Q: What is the target, and where does the binder sit?

A: The target is a bacterial CatB-related O-acetyltransferase. The site spans loops, strands and a helical patch, and a 93-residue minibinder lays two helices across it. All structures and binding outcomes here are computer predictions based on a modelled interface, with nothing measured.

Q: Here is the target sequence: MAGRDERKERDLAWLERNELRRVLPRYAIGRGSYGNPSVQFEDEGGVLVVGQFCSIAEGVQILLGGEHRADWVTTYPFNVRLRSAWGIAGHPRSKGDVVIGHDVWVGMDVVIMSGVTIGNGAVIGARAVVTRDVPAYGIVAGNPARLVRYRFEAETIARLQALAWWDWPDERIERFVPLMLSGDVAGFLRAAGG

And here is the starting binder: MTKEEKAWINLDKLQLKSLARMFEGLQARAYDLLENGTSDEDKEEFKEVKRFLRALANAIIKVAKKIADMAGEDYDDVEKLEEELDEFFEEIS

The predicted pose of the binder on its target:
């Protein structure tokens, strides 16, 4: 009892220190999301948007740019190296913004490339390299990350998405926590009117 | 189209709706800053909110195109959405 309470206190303190809004105040971050990812190439035009109640594990990197042009004659940044070439644009490039939805779990040491949209309820396996969009409630893994399966059947996913519990006021979420922290998805949906 | 294909299209439509809600929240903030934001801090926030809205708009368009592709449809509705977004961004520019 006491040892479990001490662990919960430490975990809570860590979550409070790593509230994502505190760690990344310059980006649009939803309620309850936490983590301390390394966001790189922030000056290359891309931005990060993260929904509510995401869990971002340690070692995660989010790249908003930094892509050398493998489709050009050279990959070398001569337009930085040589003052005479400073006027040449397009290198390095960003494939665009990173948008992460609600209730996403990003595993340890994941790398998310620029231009990726990650759907609500997705799970990104540890050490995955996410180079493409991830569908809602998809579980992806590997380098490059590929869809392994979905968390639930399509009908169940649709009901959870329509319910959009992450948009509920805190009081309603708290009332449903015992069901939300269980494997009884059907019971949760029935009780919530989903 | 199969029952499974219809279900996956519907799932992406729900994801689109979720992105739209995120957009609407920031859109309301942008209008508030445009109307009531007088401080230097408000002006900086307005610039950042516009950037976040653009990111969400781009994500919305990507999902909308995916839905059209999955359904075997052209991009007419997507182009109308792009026009509406362009008008909004001109309005708050």
């Amino acid at each position: 009892m006491a040892g479990r309470d001490e662990r919960k206190e430490r975990d809570l303190a860590w979550l409070e220190r790593n509230e994502l809004r505190r760690v990344l105040p310059r980006y649009a971050i939803g309620r309850g999301s936490y983590g301390n990812p390394s966001v790189q190439f922030e000056d290359e035009g891309g931005v990060l948007v993260v929904g509510q109640f995401c869990s971002i594990a340690e070692g995660v990197q989010i790249l908003l740019g930094g892509e050398h042009r493998a489709d050009w004659v050279t990959t070398y940044p001569f337009n930085v190296r040589l003052r005479s070439a400073w006027g040449i644009a397009g290198h390095p490039r960003s494939k665009g913004d990173v948008v992460i939805g609600h209730d996403v779990w990003v595993g340890m040491d994941v790398v998310i490339m620029s231009g990726v949209t990650i759907g609500n309820g997705a799970v990104i396996g540890a050490r995955a390299v996410v180079t493409r969009d991830v569908p809602a409630y998809g579980i992806v893994a590997g380098n490059p990350a590929r869809l392994v399966r979905y968390r639930f059947e399509a009908e169940t996913i649709a009901r959870l998405q329509a319910l959009a519990w992450w948009d509920w006021p805190d009081e309603r979420i708290e009332r449903f926590v015992p069901l939300m922290l269980s494997g009884d998805v059907a019971g949760f949906l029935r009780a919530a009117g989903g | 189209m199969t029952k499974e294909e219809k279900a996956w299209i519907n799932l992406d439509k729900l994801q689109l709706k979720s992105l739209a809600r995120m957009f609407e929240g920031l859109q309301a903030r942008a209008y508030d800053l445009l109307e009531n934001g007088t401080s230097d801090e408000d002006k900086e926030e307005f610039k950042e909110v516009k950037r976040f809205l653009r990111a969400l708009a781009n994500a919305i368009i990507k999902v909308a195109k995916k839905i059209a592709d999955m359904a075997g449809e052209d991009y007419d509705d997507v182009e109308k959405l792009e026009e509406e977004l362009d008008e909004f961004f001109e309005e708050i520019s």

With this as the parent, meaning the best design so far, what does p.Leu26Tyr do?

A: Binder Leu26, in the first helix, rests against target Ala28. Predicted affinity is higher with tyrosine, and this variant becomes the parent. Tyr26 meets the same alanine, so its broader ring may simply cover that loop better.

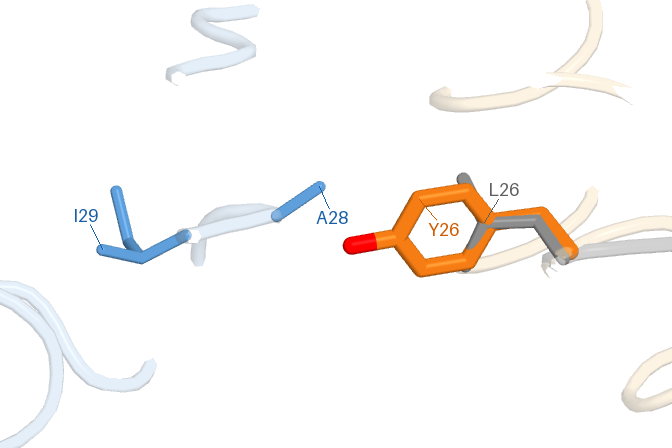
The p.Leu26Tyr mutation, with the old side chain in gray, the new one in orange, and target Ala28 and Ile29 in blue. Only one of the repeated predictions is pictured each time, with dashes for its possible hydrogen bonds; the discussion ignores those that don't recur across predictions.

Q: What about p.Ser18Lys, in the same helix?

A: Binder Ser18 hydrogen-bonds to target Asn120. The variant has far lower predicted affinity, and no reliable bound arrangement emerges. A long, charged lysine probably does not fit where the small hydroxyl sits.

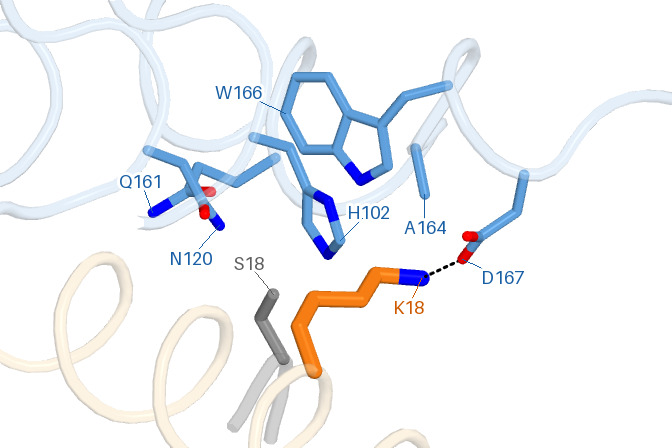
The p.Ser18Lys mutation near target His102, Asn120 and Gln161.

Q: And p.Met22Gln, one turn along?

A: Binder Met22 lies against target His102. Predicted affinity is lower, so methionine stays. Glutamine still reaches the histidine, but a polar amide may suit the ring less well than methionine's greasy thioether.

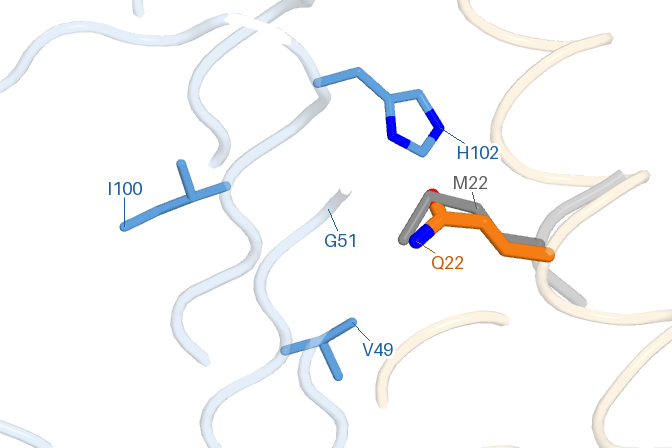
The p.Met22Gln mutation with target Val49, Ile100 and His102.

Q: How does p.Ala7Gly + p.Phe52Arg + p.Ala55Met fare?

A: Binder Ala7, in the first helix, grazes target Ala154. In the second helix, Phe52 covers target Tyr27 and Ala28, and Ala55 meets target Asp97. Predicted affinity is much lower, and the binder's placement becomes uncertain. Losing the aromatic ring, crowding position 55 and loosening a helix with glycine could each contribute.

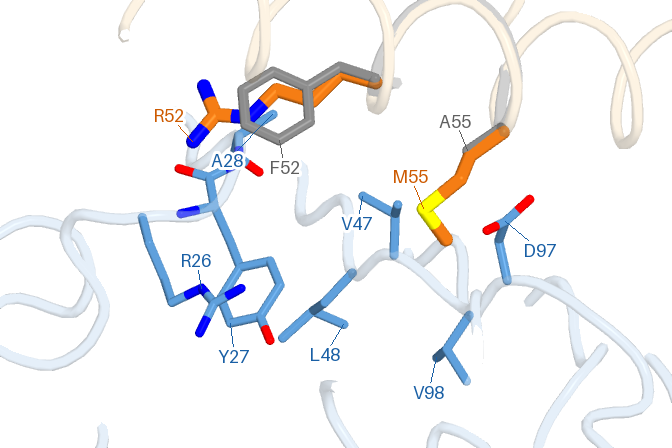
The p.Phe52Arg + p.Ala55Met mutations, overlaid on the parent's pose, with target Tyr27, Ala28 and Asp97.

Q: What happens with p.Ala55Arg alone?

A: This replaces the binder's methyl group beside target Asp97. The result is far lower predicted affinity, without a dependable pose. Arginine could in principle pair with aspartate, but there seems to be too little room.

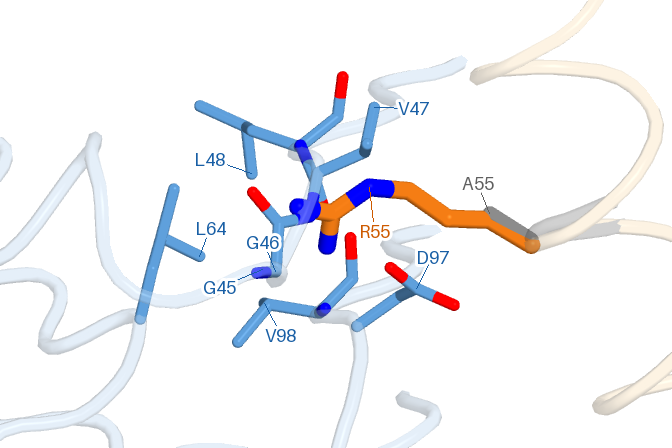
The p.Ala55Arg mutation, overlaid on the parent's pose, near target Val47 and Asp97.

Q: And p.Lys62Ser, further along the second helix?

A: Binder Lys62 forms a salt bridge with target Asp133 and hydrogen-bonds to target Thr117 and the Gly115 backbone. With serine, predicted affinity is far lower and the complex is poorly defined. Short and uncharged, serine presumably cannot stand in for lysine's ammonium group among these partners.

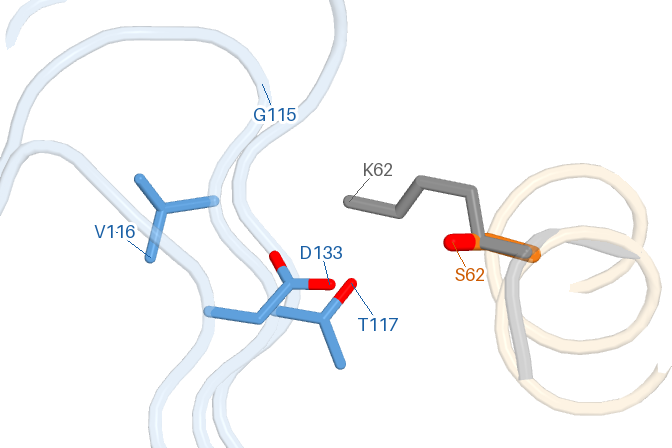
The p.Lys62Ser mutation with target Gly115, Thr117 and Asp133.

Q: What does p.Met22Gly do?

A: It removes the binder side chain that leans on target His102. Predicted affinity is much lower, with no clear docking position. Glycine offers no nonpolar cover and tends to destabilize helices, which may explain why it costs more than glutamine.

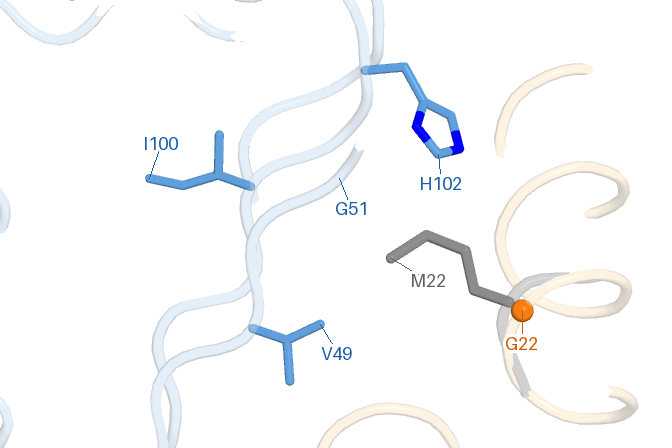
The p.Met22Gly mutation, overlaid on the parent's pose, beside target Val49 and His102.

Q: How about p.Gln15Glu + p.Arg51Lys + p.Phe52Asn?

A: Binder Gln15, in the first helix, sits against target Gly119 and hydrogen-bonds to target Gln161 and the Asn120 backbone. Binder Arg51 touches target Val47, near the like-charged Arg26, while binder Phe52 covers target Tyr27 and Ala28. Together the mutations give far lower predicted affinity.

The binder adopts a different pose. Glu15 still bonds to target Gln161, but Lys51 now pairs with target Glu155, and Asn52 bonds to that residue's backbone. Losing the amide's hydrogen-bond donor or the aromatic ring may undo the original arrangement, though the effects cannot be separated.

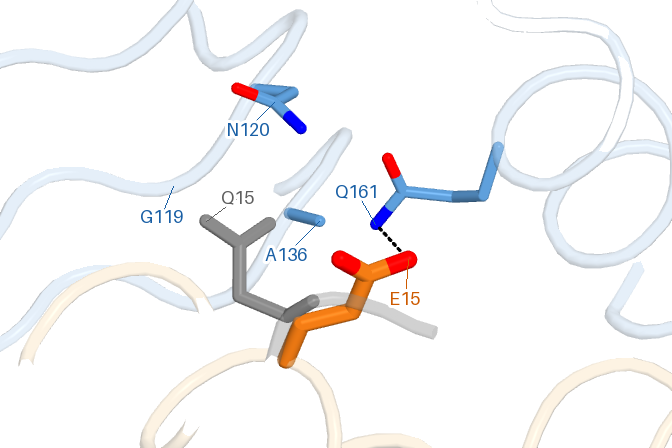
The p.Gln15Glu mutation with target Gly119, Asn120 and Gln161.

Q: What comes of p.Lys62Trp?

A: The parent's lysine links target Gly115, Thr117 and Asp133. Predicted affinity is far lower with tryptophan, and the binder has no trustworthy placement. Since a large replacement fares as poorly as a small one, the charged, hydrogen-bonding tip is probably what matters.

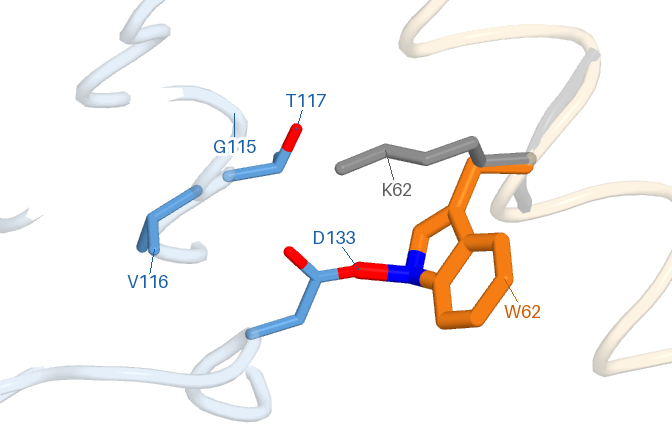
The p.Lys62Trp mutation beside target Gly115, Thr117 and Asp133.

Q: And p.Ser18His + p.Arg51Met + p.Lys62Asn?

A: Binder Ser18 bonds to target Asn120, Arg51 lies by target Val47 and Arg26, and Lys62 holds its polar network around target Asp133. This combination has much lower predicted affinity and no settled pose. Single mutations at 18 and 62 make those positions plausible causes, leaving the effect of Met51 unknown.

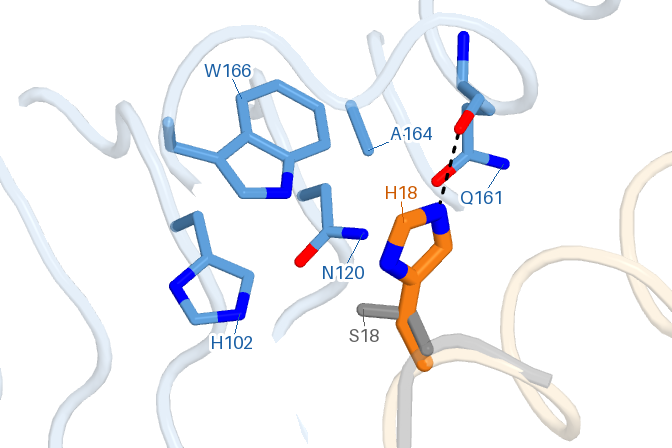
The p.Ser18His mutation near target His102, Asn120 and Trp166.

Q: What does p.Gln15Asn give?

A: Binder Gln15 reaches target Gly119, Gln161 and the Asn120 backbone. Shortening it by one methylene leaves predicted affinity far lower. Asn15 only brushes target Asn120, Ala136 and Gln161, and a new contact between binder Phe52 and target Arg26 does not compensate. The amide apparently needs glutamine's reach to make its hydrogen bonds.

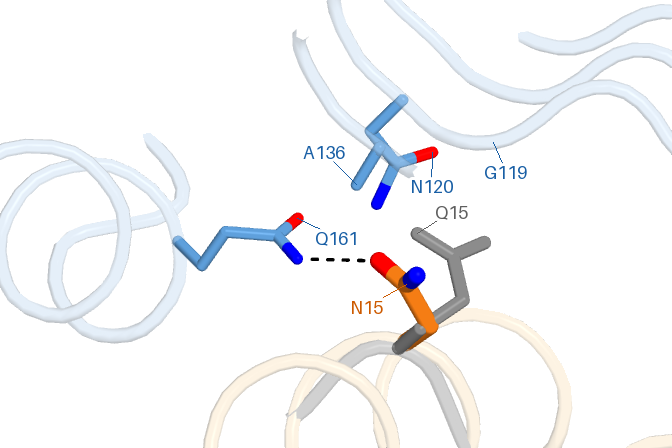
The p.Gln15Asn mutation with target Asn120, Ala136 and Gln161.

Q: What about p.Asn10Glu?

A: Binder Asn10, in the first helix, makes only glancing contact with target Ala158. Predicted affinity is far higher, and Glu10 joins Tyr26 in the parent. The glutamate has no lasting target contact, but binder Gln15 gains a hydrogen bond to target Asn120, and binder Arg21 settles against target Asp167. The benefit looks indirect, perhaps because glutamate favors a helix more than asparagine does.

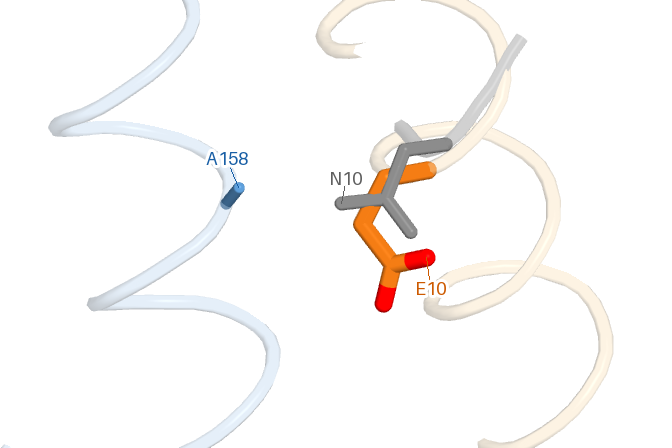
The p.Asn10Glu mutation beside target Ala158.

Q: How does p.Ala55Gly compare with that parent?

A: Binder Ala55 nestles against target Val47 and Asp97. Without its methyl group, predicted affinity is much lower. Gly55 only skims those residues and target Val99. Binder Leu11 gains contact with target Ala158, but Arg21 loses its close fit against target Asp167, and Arg51 its bond to the target's Gly46 backbone. Alanine seems to fill a small space while keeping the helix firm.

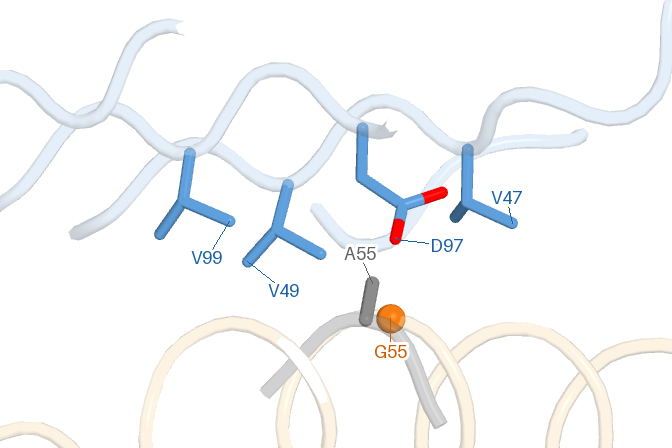
The p.Ala55Gly mutation with target Val47, Asp97 and Val99.

Q: And p.Lys3Pro + p.Tyr26Trp + p.Ala55Arg?

A: Binder Lys3, early in the first helix, has no consistent partner. Tyr26 meets target Ala28, and Ala55 meets target Val47 and Asp97. Predicted affinity is far lower, with the bound position unresolved. Arg55 does similar damage alone and may be enough to explain this, so little can be said about the other mutations.

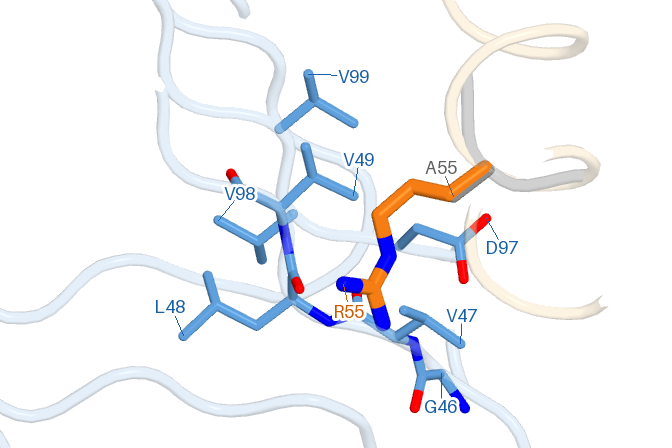
The p.Ala55Arg mutation, overlaid on the parent's pose, among target Val47, Asp97 and Val99.

Q: What happens with p.Trp8Leu?

A: Binder Trp8, in the first helix, lies across target Tyr150 and Ala154. Predicted affinity is essentially unchanged, and the parent is retained. Leu8 just grazes Tyr150, while binder Leu11 picks up target Ala136. The large ring appears dispensable despite its contacts.

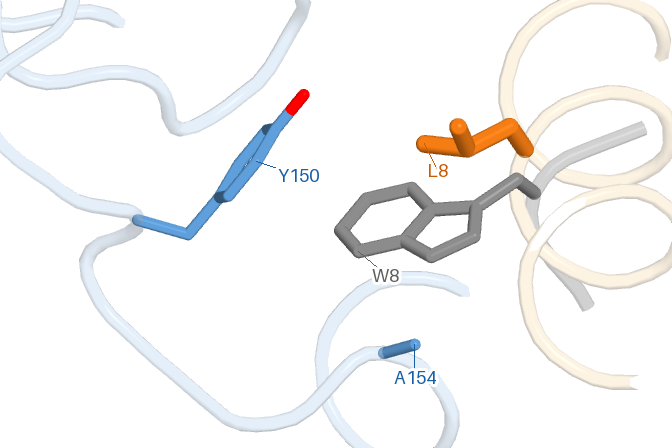
The p.Trp8Leu mutation with target Tyr150 and Ala154.

Q: How about p.Met22Phe + p.Gly25Lys + p.Ala59Lys?

A: Binder Met22 touches target His102, nearby Gly25 has no regular partner, and Ala59, in the second helix, meets target Val99. The variant's predicted affinity is much lower.

Phe22 lies against target Val49, Val50 and Gly51, and Lys25 approaches the target's like-charged Arg21. Lys59 contacts target Asp97 and Val99, bonding to target Thr117 and the Asp97 and Gly115 backbones. Although binder Leu11 gains target Ala158, Lys62 loses its bond to target Thr117, Gln15 its bond to target Gln161, and binder Arg21 its fit against target Asp167. The new contacts may come at the expense of better ones, but no single mutation can be blamed.

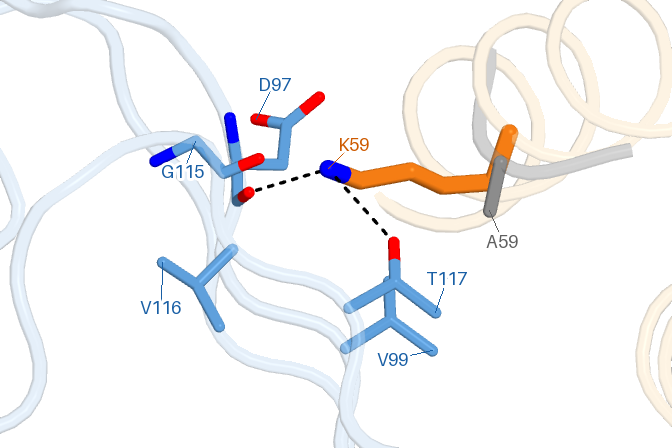
The p.Ala59Lys mutation near target Asp97, Val99, Gly115 and Thr117.

Q: What does p.Trp8Ser + p.Leu11Val + p.Val63Tyr do?

A: Binder Trp8 covers target Tyr150 and Ala154, Leu11 rests on target Ile157, and Val63, in the second helix, has no stable target contact. Predicted affinity is higher, and all three mutations are kept.

Val11 fits against target Ile157 and Ala158, and its backbone bonds to target Gln161. Ser8 lightly touches target Ala154, while Tyr63 brushes target Thr117, Gly119 and Val134. Binder Ala7 now rests on target Ala154 and Lys62 on target Asp133, though Ala59 loses target Val99. Smaller side chains may let the first helix sit closer, but the credit belongs to the set.

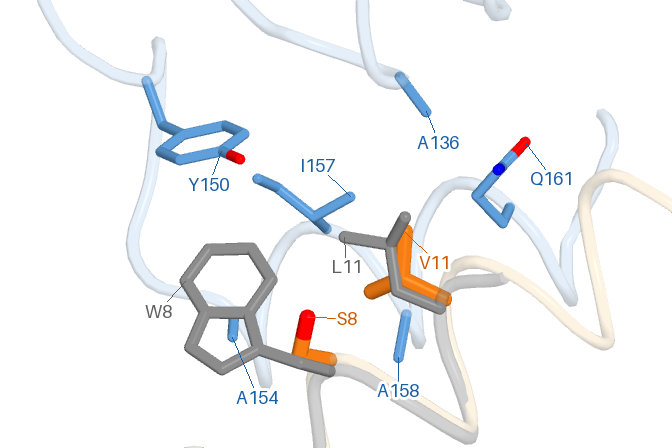
The p.Trp8Ser + p.Leu11Val mutations with target Tyr150, Ala154, Ile157 and Gln161.

Q: Which design is best overall?

A: It carries p.Trp8Ser + p.Asn10Glu + p.Leu11Val + p.Leu26Tyr + p.Val63Tyr, with a confidently modelled interface and far higher predicted affinity than the start. Its sequence is: MTKEEKASIEVDKLQLKSLARMFEGYQARAYDLLENGTSDEDKEEFKEVKRFLRALANAIIKYAKKIADMAGEDYDDVEKLEEELDEFFEEIS

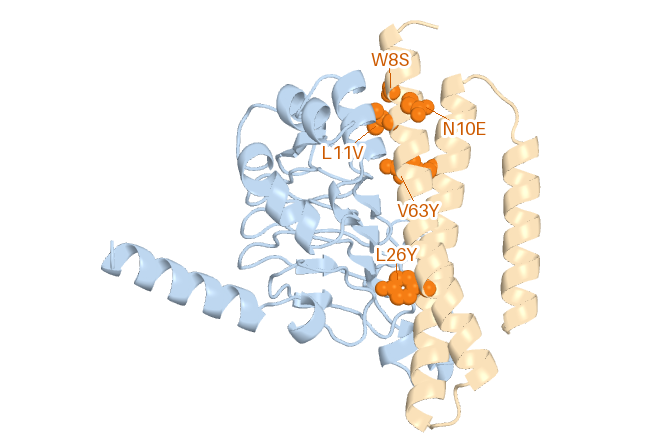
The whole final complex, with the target in pale blue, the binder in pale orange, and side chains that differ from the start as orange spheres.

Q: What does this target want from a binder?

A: The predictions favor precisely sized polar groups: Gln15 reaching target Asn120 and Gln161, a small Ser18 bonding to target His102 and Asn120, and a positive Lys62 joining target Gly115, Thr117 and Asp133.

Around these, they favor nonpolar Met22 against target His102, tyrosine over leucine at 26 beside target Ala28, and alanine at 55 against target Asp97. Binder Phe52 covers target Tyr27 and Ala28, and Val11 meets target Ile157, though neither position is varied alone. At the edge, glutamate is preferred to asparagine at 10, and position 8 needs no large ring.

They disfavor shortening Gln15, enlarging Ser18 or Ala55, replacing Lys62 with a neutral residue, making position 22 polar, and putting glycine at 22 or 55.